The target is the putative protease synthase and sporulation negative regulator Pai1 from Brockia lithotrophica.

Target sequence: MVAGSTEARRTEPRSGGSYLLVLESLTPERQRALRDLLAQVYARAYAALPEYAYTEEKAIHRYLTWLARRTTRGGFFVAFSSLGPVGFLAADPAWRDEETGETNGEIHEFVVDPAYQGGGVGRSLFSAGLAYLRDAGHAKVGLWVGVHNDRAKAFYAKNGFVPGAVRGKWLRMYRWEPEAVYPDTHLVEVPARGKV

Starting nanobody, numbered sequentially along the chain: QVQLVESGGGLVQAGGSLKVSCAASGRYNSDYAMAWFRQAPGKEREFVSGIEWDGDTNYADSVKGRFTISRDNTKNTVSLQMDSLKPEDTAVYYCAAGRRPGLYTPFGSLISYWGQGTQVTVSS

The predicted pose of the binder on its target:
């Protein structure tokens, strides 16, 4: 499911590359308009791990259509460079989890163009997806990752995901949001602005 | 939560035809992809044919041109018409359902719903 390699390495722009990034939540119509470019990002992200991906153009387009259908309320996030899309994440706010029978937030897909990995694109997309799912009312988020996708598994573990069941070549992982506790009105601390 | 029940298996002469059907019930809806798999004795279960939520179909090379998958969303059924049957088509045929496209790859092992199977035997 989510097998795209991401590693949020902080933050210096890579030599010779574009480092201006814009995150956008796409409508289904805009996702369709960008579908050829998104399919290219998907194919490049899985080039080293083809066993976890659709590899035929028709199948990739059907998968992107399916992702758009699962993310109609703004859960399809795309990172853009000046040259076009460089990564995307599909967050579903109402997935009935067949492993547990409960409805939770689900990350169906998360890919970053290999040329843009290690520069913060993955972290930015992932933070946006988690915030979206939290705002939709989900403390629990699930995903499937390829059992041999060590880079993605390490990224998810670093972001608080823990392993669950294995189904063939797929590992289930879950994360629970920490409960938000708002302090009493007379003891409000304003956090220092940090970099993400 | 989804139940799948196959029917229509039986004994048929080589060159003959047979139709197997799968009735879906429970929390099933037309957004599911549906597929037929088969398993001959001593062999691994293999993909035969699938139909996607948008009606697009796929076939294993060994059955292409001889088998036709179809879907009736008003009856929640998927059927496999099998023509020009050969002895090597002998197997238990299983219906499968999932909410992701492409039930055989890459997400084949995430199929959550299987029928109990129906025996098809093709005699020479």
């Amino acid at each position: 499911m989510v097998a795209g390699s991401t590693e949020a390495r902080r933050t210096e722009p890579r030599s010779g590359g574009s480092y201006l990034l814009v995150l956008e939540s796409l409508t289904p119509e805009r996702q369709r308009a960008l579908r050829d470019l998104l399919a290219q990002v998907y194919a490049r992200a899985y080039a080293a791990l083809p066993e976890y991906a659709y590899t035929e153009e028709k199948a990739i387009h059907r998968y992107l259509t399916w992702l758009a259908r699962r993310t109609t309320r703004g859960g399809f996030f795309v990172a853009f460079s000046s040259l076009g899309p460089v990564g995307f994440l599909a967050a579903d706010p109402a997935w009935r989890d067949e492993e547990t029978g409960e409805t939770n937030g689900e990350i169906h897909e998360f890919v970053v163009d290999p040329a843009y990995q290690g520069g913060g694109v993955g972290r930015s997309l992932f933070s946006a997806g988690l915030a979206y799912l939290r705002d939709a009312g989900h403390a629990k988020v699930g995903l499937w990752v390829g059992v041999h996708n060590d880079r993605a598994k390490a990224f998810y573990a670093k972001n608080g995901f823990v392993p669950g069941a294995v189904r063939g070549k797929w590992l289930r992982m879950y994360r629970w949001e920490p409960e938000a506790v708002y302090p009493d009105t007379h003891l409000v601390e304003v956090p220092a602005r940090g970099k993400v | 939560q989804v139940q799948l029940v196959e029917s229509g298996g039986g004994l048929v002469q080589a060159g003959g035809s047979l139709k197997v059907s799968c009735a879906a019930s429970g929390r099933y809806n037309s957004d599911y992809a549906m597929a037929w798999f088969r398993q001959a004795p001593g062999k691994e279960r293999e993909f035969v044919s699938g139909i996607e939520w948008d009606g697009d179909t796929n076939y294993a090379d060994s059955v292409k041109g001889r088998f036709t998958i179809s879907r009736d969303n008003t009856k929640n059924t998927v059927s496999l018409q099998m023509d020009s049957l050969k002895p090597e088509d002998t197997a238990v045929y299983y219906c499968a359902a999932g909410r992701r496209p492409g039930l055989y790859t890459p997400f084949g092992s995430l199929i959550s719903y299987w029928g109990q199977g129906t025996q098809v035997t093709v005699s020479s």

Every structure and effect on binding described here comes from a computer model's judgment of the interface, not from measurement.

The first step made P106L and S109D in the binder's CDR3, and predicted binding was improved. Leu106 kept proline's contacts with the target's Tyr52, Ala53 and Tyr54 and its backbone hydrogen bond to Trp170, while adding packing against that tryptophan. Position 109 traded a hydrogen bond to the target backbone at Arg167 for one at Lys169. Either substitution could have helped, and both entered the reference, the best design so far.

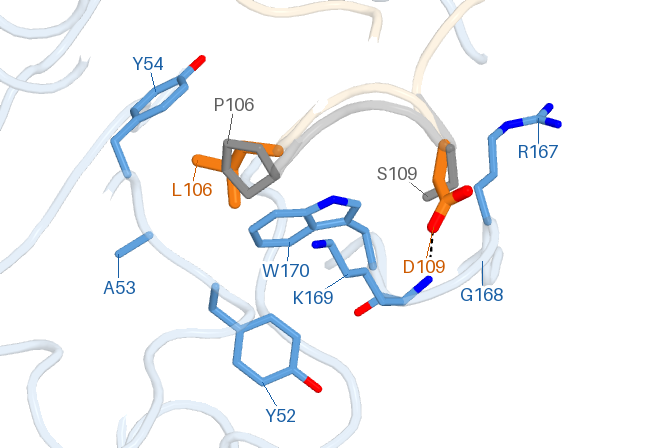
P106L and S109D beside target Tyr52, Tyr54, Lys169 and Trp170, with old side chains gray, new ones orange and target residues blue. These views use one predicted model apiece and draw its polar contacts as dashes; the description keeps to bonds found in a majority of the models.

Next came D31R in CDR1 and G102K in CDR3, which ranked lower. Asp31 had formed a salt bridge with the target's Arg69, and arginine put a like charge there instead. That repulsion may have outweighed Lys102's new packing against target Tyr54 and Ala59.

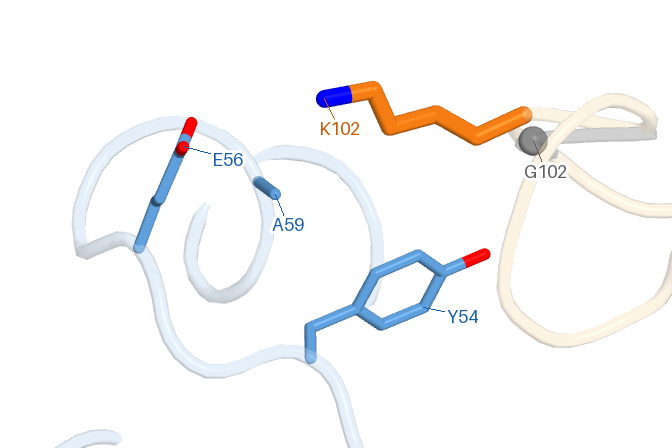
G102K with target Tyr54, Glu56 and Ala59.

F107S with L110T was predicted to diminish binding. Phe107 had rested against the target's Tyr54, Tyr63 and Trp170, whereas serine found no stable partner. Thr110 still touched target Trp144 and Trp170, but the pose shifted. Smaller, polar side chains probably served this aromatic surface poorly.

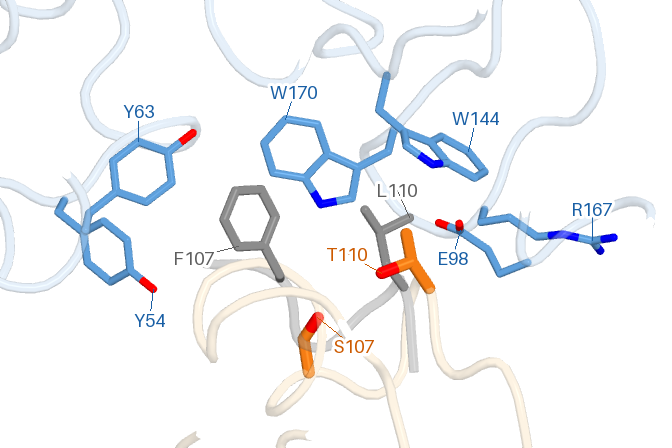
F107S and L110T among target Tyr54, Tyr63, Trp144 and Trp170.

With L106K and D109T, predicted binding was reduced. Lys106 gave up leucine's packing and backbone hydrogen bond and only grazed the target's Lys169, while Thr109 lost steady contact. A charged side chain seemed a poor match for the rings leucine had covered.

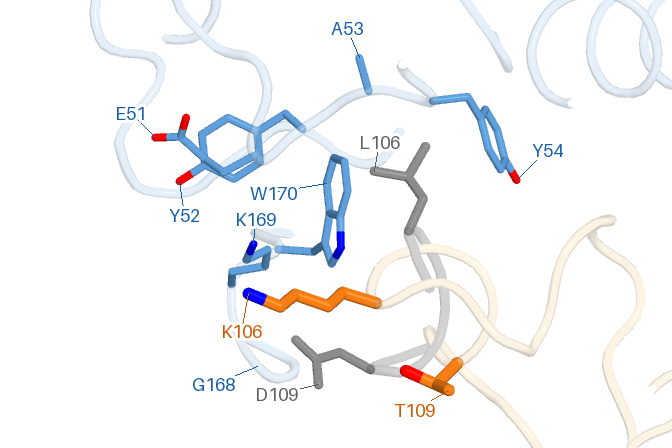
L106K and D109T near target Tyr52, Tyr54, Lys169 and Trp170.

The following step, E52L in CDR2 with P101V in CDR3, ranked lower. Leu52 lay against the target's Arg62 as glutamate had, but binder Asp54 lost its salt bridge to that arginine. Val101 kept neither proline's packing with target Arg62, Tyr63 and Trp66 nor its backbone hydrogen bond to Tyr54. Proline's ring may have helped shape the loop.

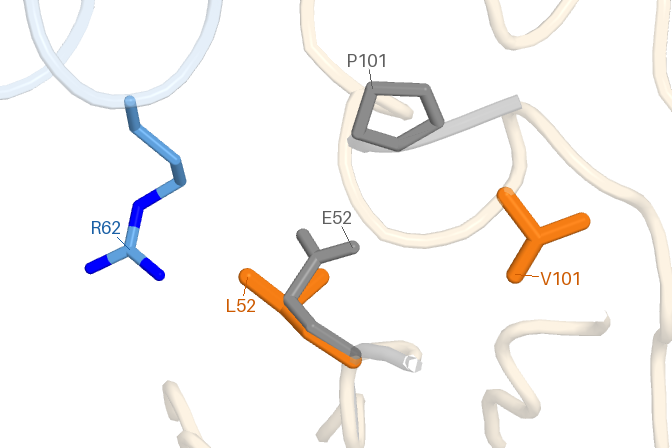
P101V and E52L with target Arg62, the old binder laid onto the new pose.

R100F and L110K in CDR3 were predicted to diminish binding sharply. Arg100 had lain against the target's Trp66 and Trp95 and paired with Glu98, and phenylalanine retained only Trp66. Lys110 still reached target Trp144 and Trp170, but brought a positive charge to a greasy patch near Arg167. Both changes could have been costly.

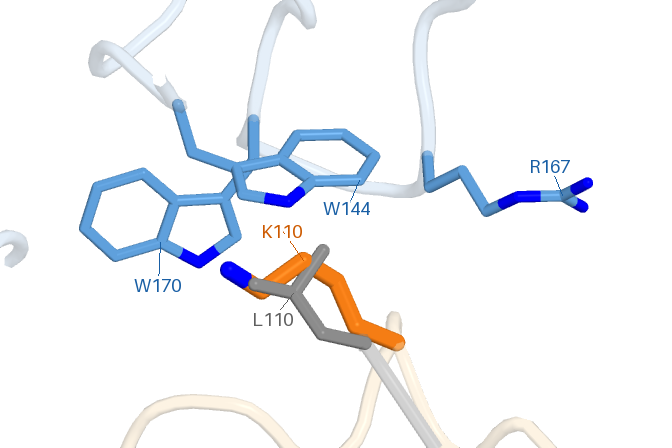
L110K with target Trp144, Arg167 and Trp170.

The combination of P101I and L110Y ranked far lower. The model could no longer place the binder reliably, so there were no new contacts to interpret. The substitutions had disturbed both the proline beside target Trp66 and the leucine beside Trp144 and Trp170, and their effects could not be separated.

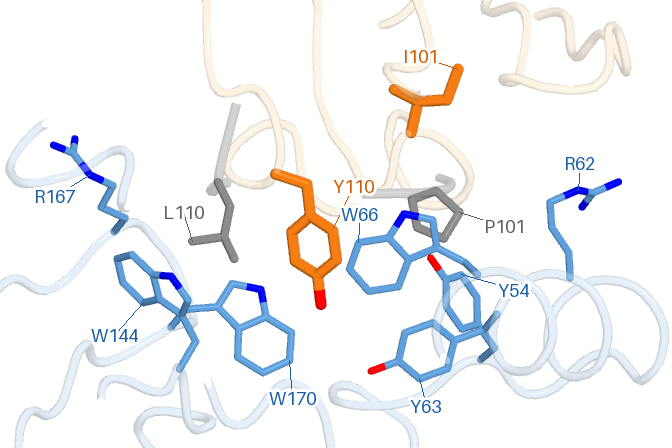
P101I and L110Y laid onto the earlier design's pose, near target Tyr63, Trp66, Trp144 and Trp170.

For D54E in CDR2 with D109Y, predicted binding was greatly reduced. Glu54 touched the target's Arg62 but lost aspartate's salt bridge, suggesting that length mattered as well as charge. Tyr109 merely brushed target Trp170, giving up the contact with Gly168 and the hydrogen bond to the Lys169 backbone.

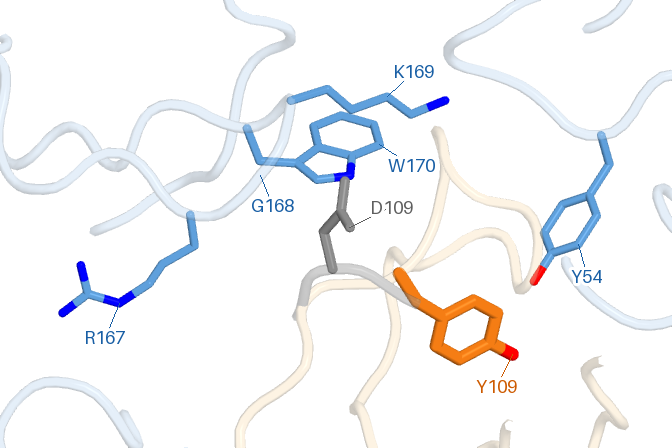
D109Y near target Gly168, Lys169 and Trp170.

A33N in CDR1 with R99Q in CDR3 was predicted to boost binding. Position 33 had no lasting target contact before or after. Gln99 gave up arginine's salt bridge to the target's Glu98 but hydrogen-bonded to it instead, and kept the contacts with Trp95 and the Arg96 backbone. Removing a positive charge near Arg96 may have helped, though Asn33 could have acted indirectly. Elsewhere, binder Glu52 gained a salt bridge to target Arg62, and binder Arg100 gained one to target Glu106. This design became the reference.

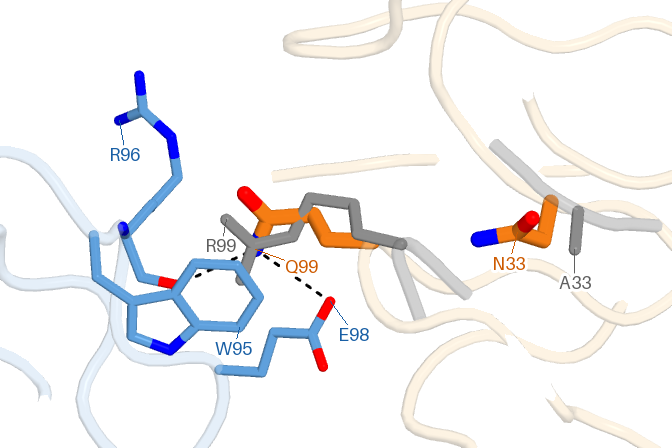
R99Q and A33N with target Trp95, Arg96 and Glu98.

F107I together with L110F ranked lower. Phe110 kept leucine's partners, the target's Trp144, Arg167 and Trp170, but Ile107 lost hold of Tyr54, Tyr63 and Trp170. Isoleucine's failure to keep those contacts suggested that position 107 needed the reach of a ring as well as hydrophobicity.

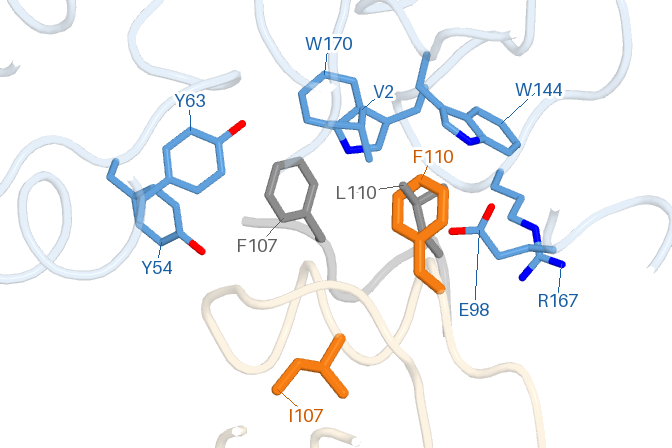
F107I and L110F among target Tyr54, Tyr63, Trp144 and Trp170.

After L106N and D109N, predicted binding was reduced. Asn109 preserved aspartate's contacts, though not its charge. Asn106 made a backbone hydrogen bond to the target's Lys169 but abandoned Tyr52, Ala53, Tyr54 and Trp170. As with lysine, lost nonpolar packing at 106 was a likely cost.

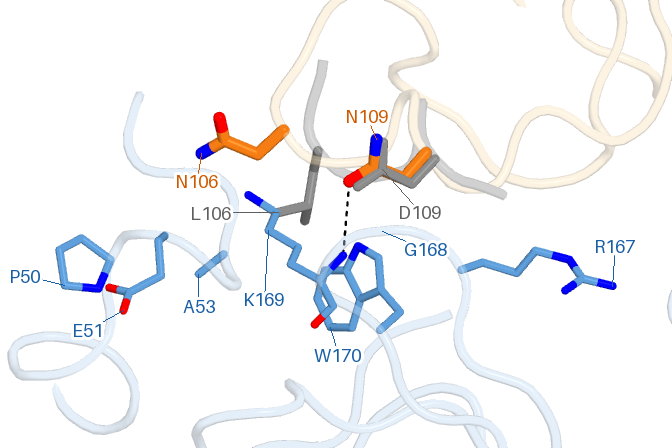
L106N and D109N near target Ala53, Gly168, Lys169 and Trp170.

Another step paired Q99N with L106Y and ranked lower. Tyr106 kept leucine's contacts and added a hydrogen bond to the target's Tyr42. The shorter Asn99 retained most of glutamine's contacts, but its own backbone no longer bonded to target Glu98, and binder Ser112 also lost its hydrogen bond to that glutamate. The looser hold there may have outweighed the gain.

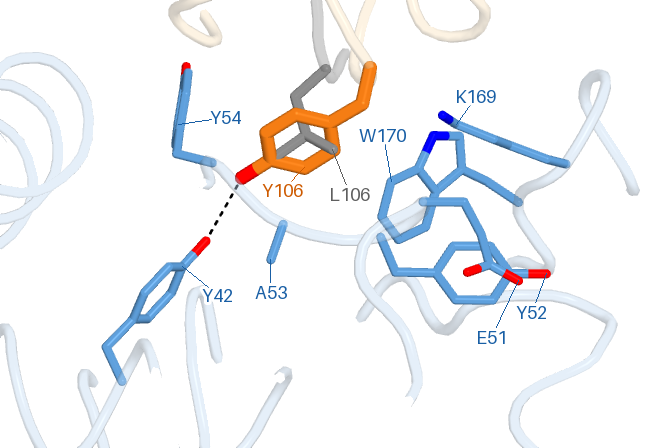
L106Y with target Tyr42, Tyr52, Tyr54 and Trp170.

D31Y with F107W was predicted to diminish binding. Tyr31 hardly reached the target's Arg69, forfeiting the salt bridge. Trp107 stayed against target Tyr63 and Trp170 and hydrogen-bonded to Tyr54, but the salt bridges of binder Glu52 and Arg100 to target Arg62 and Glu106 disappeared. With Asp31 also gone, the larger ring could not be judged alone.

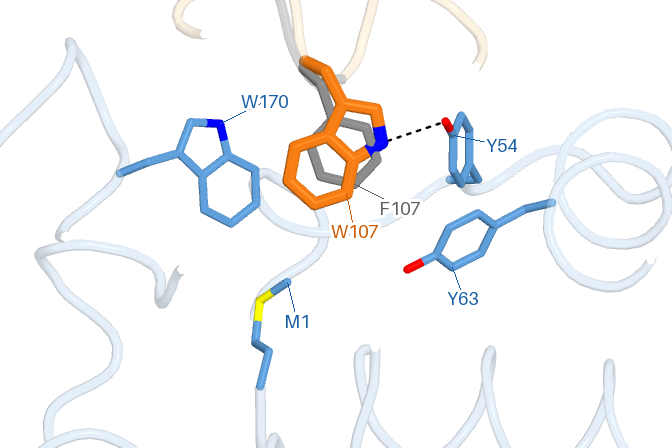
F107W with target Tyr54, Tyr63 and Trp170.

Predicted binding was reduced by P101Y and L106F. Where Pro101 had by then packed only against the target's Trp66, tyrosine also reached Tyr54, Arg62 and Tyr63, and Phe106 matched leucine's contacts. Binder Glu52 lost its salt bridge to Arg62, but otherwise the contacts did little to explain the result.

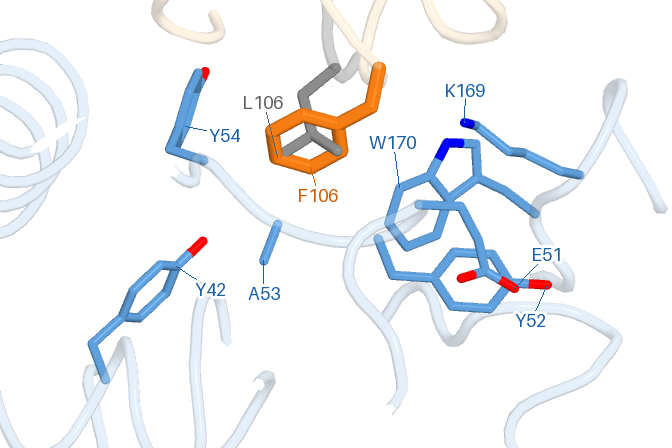
L106F with target Tyr52, Ala53, Tyr54 and Trp170.

Y32V in CDR1 and I111N in CDR3 ranked far lower. Tyr32 had only skimmed the target's Glu98, and Ile111 its Arg167, and neither replacement made steady contact. Such light contacts hardly explained the drop. These residues may have braced the binder's loops, since binder Glu52 lost its salt bridge and Gln99 a hydrogen bond to Glu98.

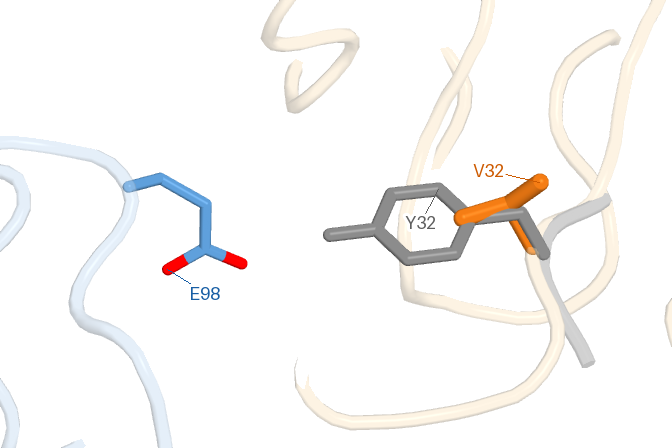
Y32V near target Glu98.

With L106P and D109G, predicted binding was essentially unchanged, and the reference stayed. The restored proline packed against the target's Tyr52, Ala53 and Tyr54 and kept the backbone hydrogen bond to Trp170. Gly109 only grazed target Arg167 and Gly168. Evidently the model did not require leucine's extra packing or aspartate's hydrogen bond in this combination.

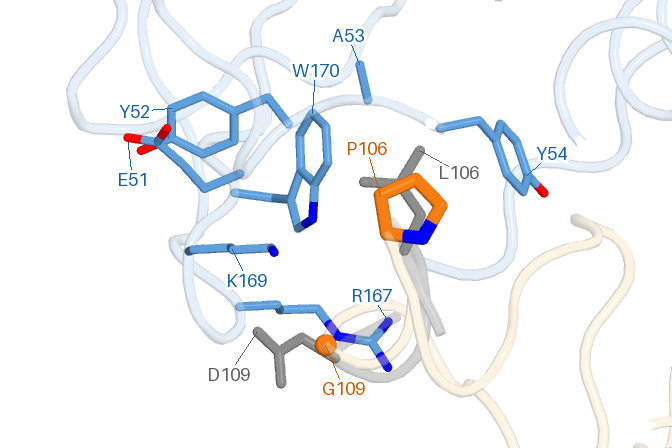
L106P and D109G near target Tyr52, Tyr54, Lys169 and Trp170.

The best design overall carried A33N, R99Q, P106L and S109D. It ranked far higher than the starting nanobody, with a confidently predicted interface.

Final sequence: QVQLVESGGGLVQAGGSLKVSCAASGRYNSDYNMAWFRQAPGKEREFVSGIEWDGDTNYADSVKGRFTISRDNTKNTVSLQMDSLKPEDTAVYYCAAGQRPGLYTLFGDLISYWGQGTQVTVSS

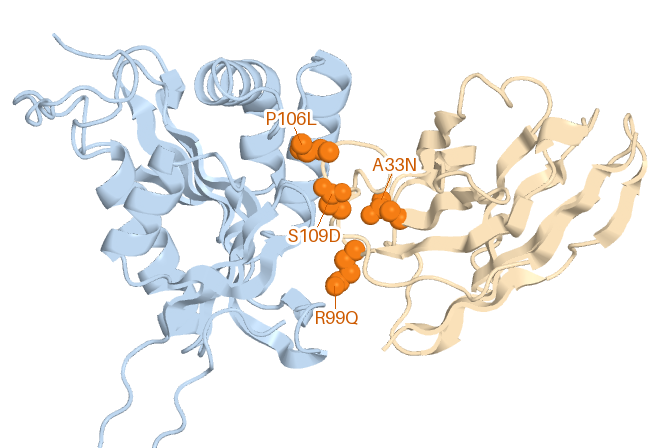
The final complex, target pale blue and binder pale orange, with side chains that differ from the start as orange spheres.

Although substitutions always came in pairs, the predictions favored a recognizable binder. Its CDR3 covered the target's aromatic residues with nonpolar side chains: leucine or proline at 106 against Tyr52 and Tyr54, phenylalanine at 107 against Tyr54, Tyr63 and Trp170, leucine at 110 against Trp144 and Trp170, and proline at 101 against Trp66. Binder Arg100 lay along target Trp66 and Trp95 and paired with Glu106, while a neutral glutamine at 99 hydrogen-bonded to target Glu98. Position 109 accepted aspartate, or glycine alongside Pro106. Acidic side chains at binder positions 31, 52, 54 and 56 met the target's helical Arg69 and Arg62.

The predictions disfavored designs that put lysine or small polar side chains at 106, 107 or 110, gave up the salt bridges to those arginines, or replaced Pro101. Larger rings at 106, 107 and 110 brought no predicted gain in the pairs tried, and binder Tyr32 and Ile111 seemed worth keeping despite their slight contact with the target.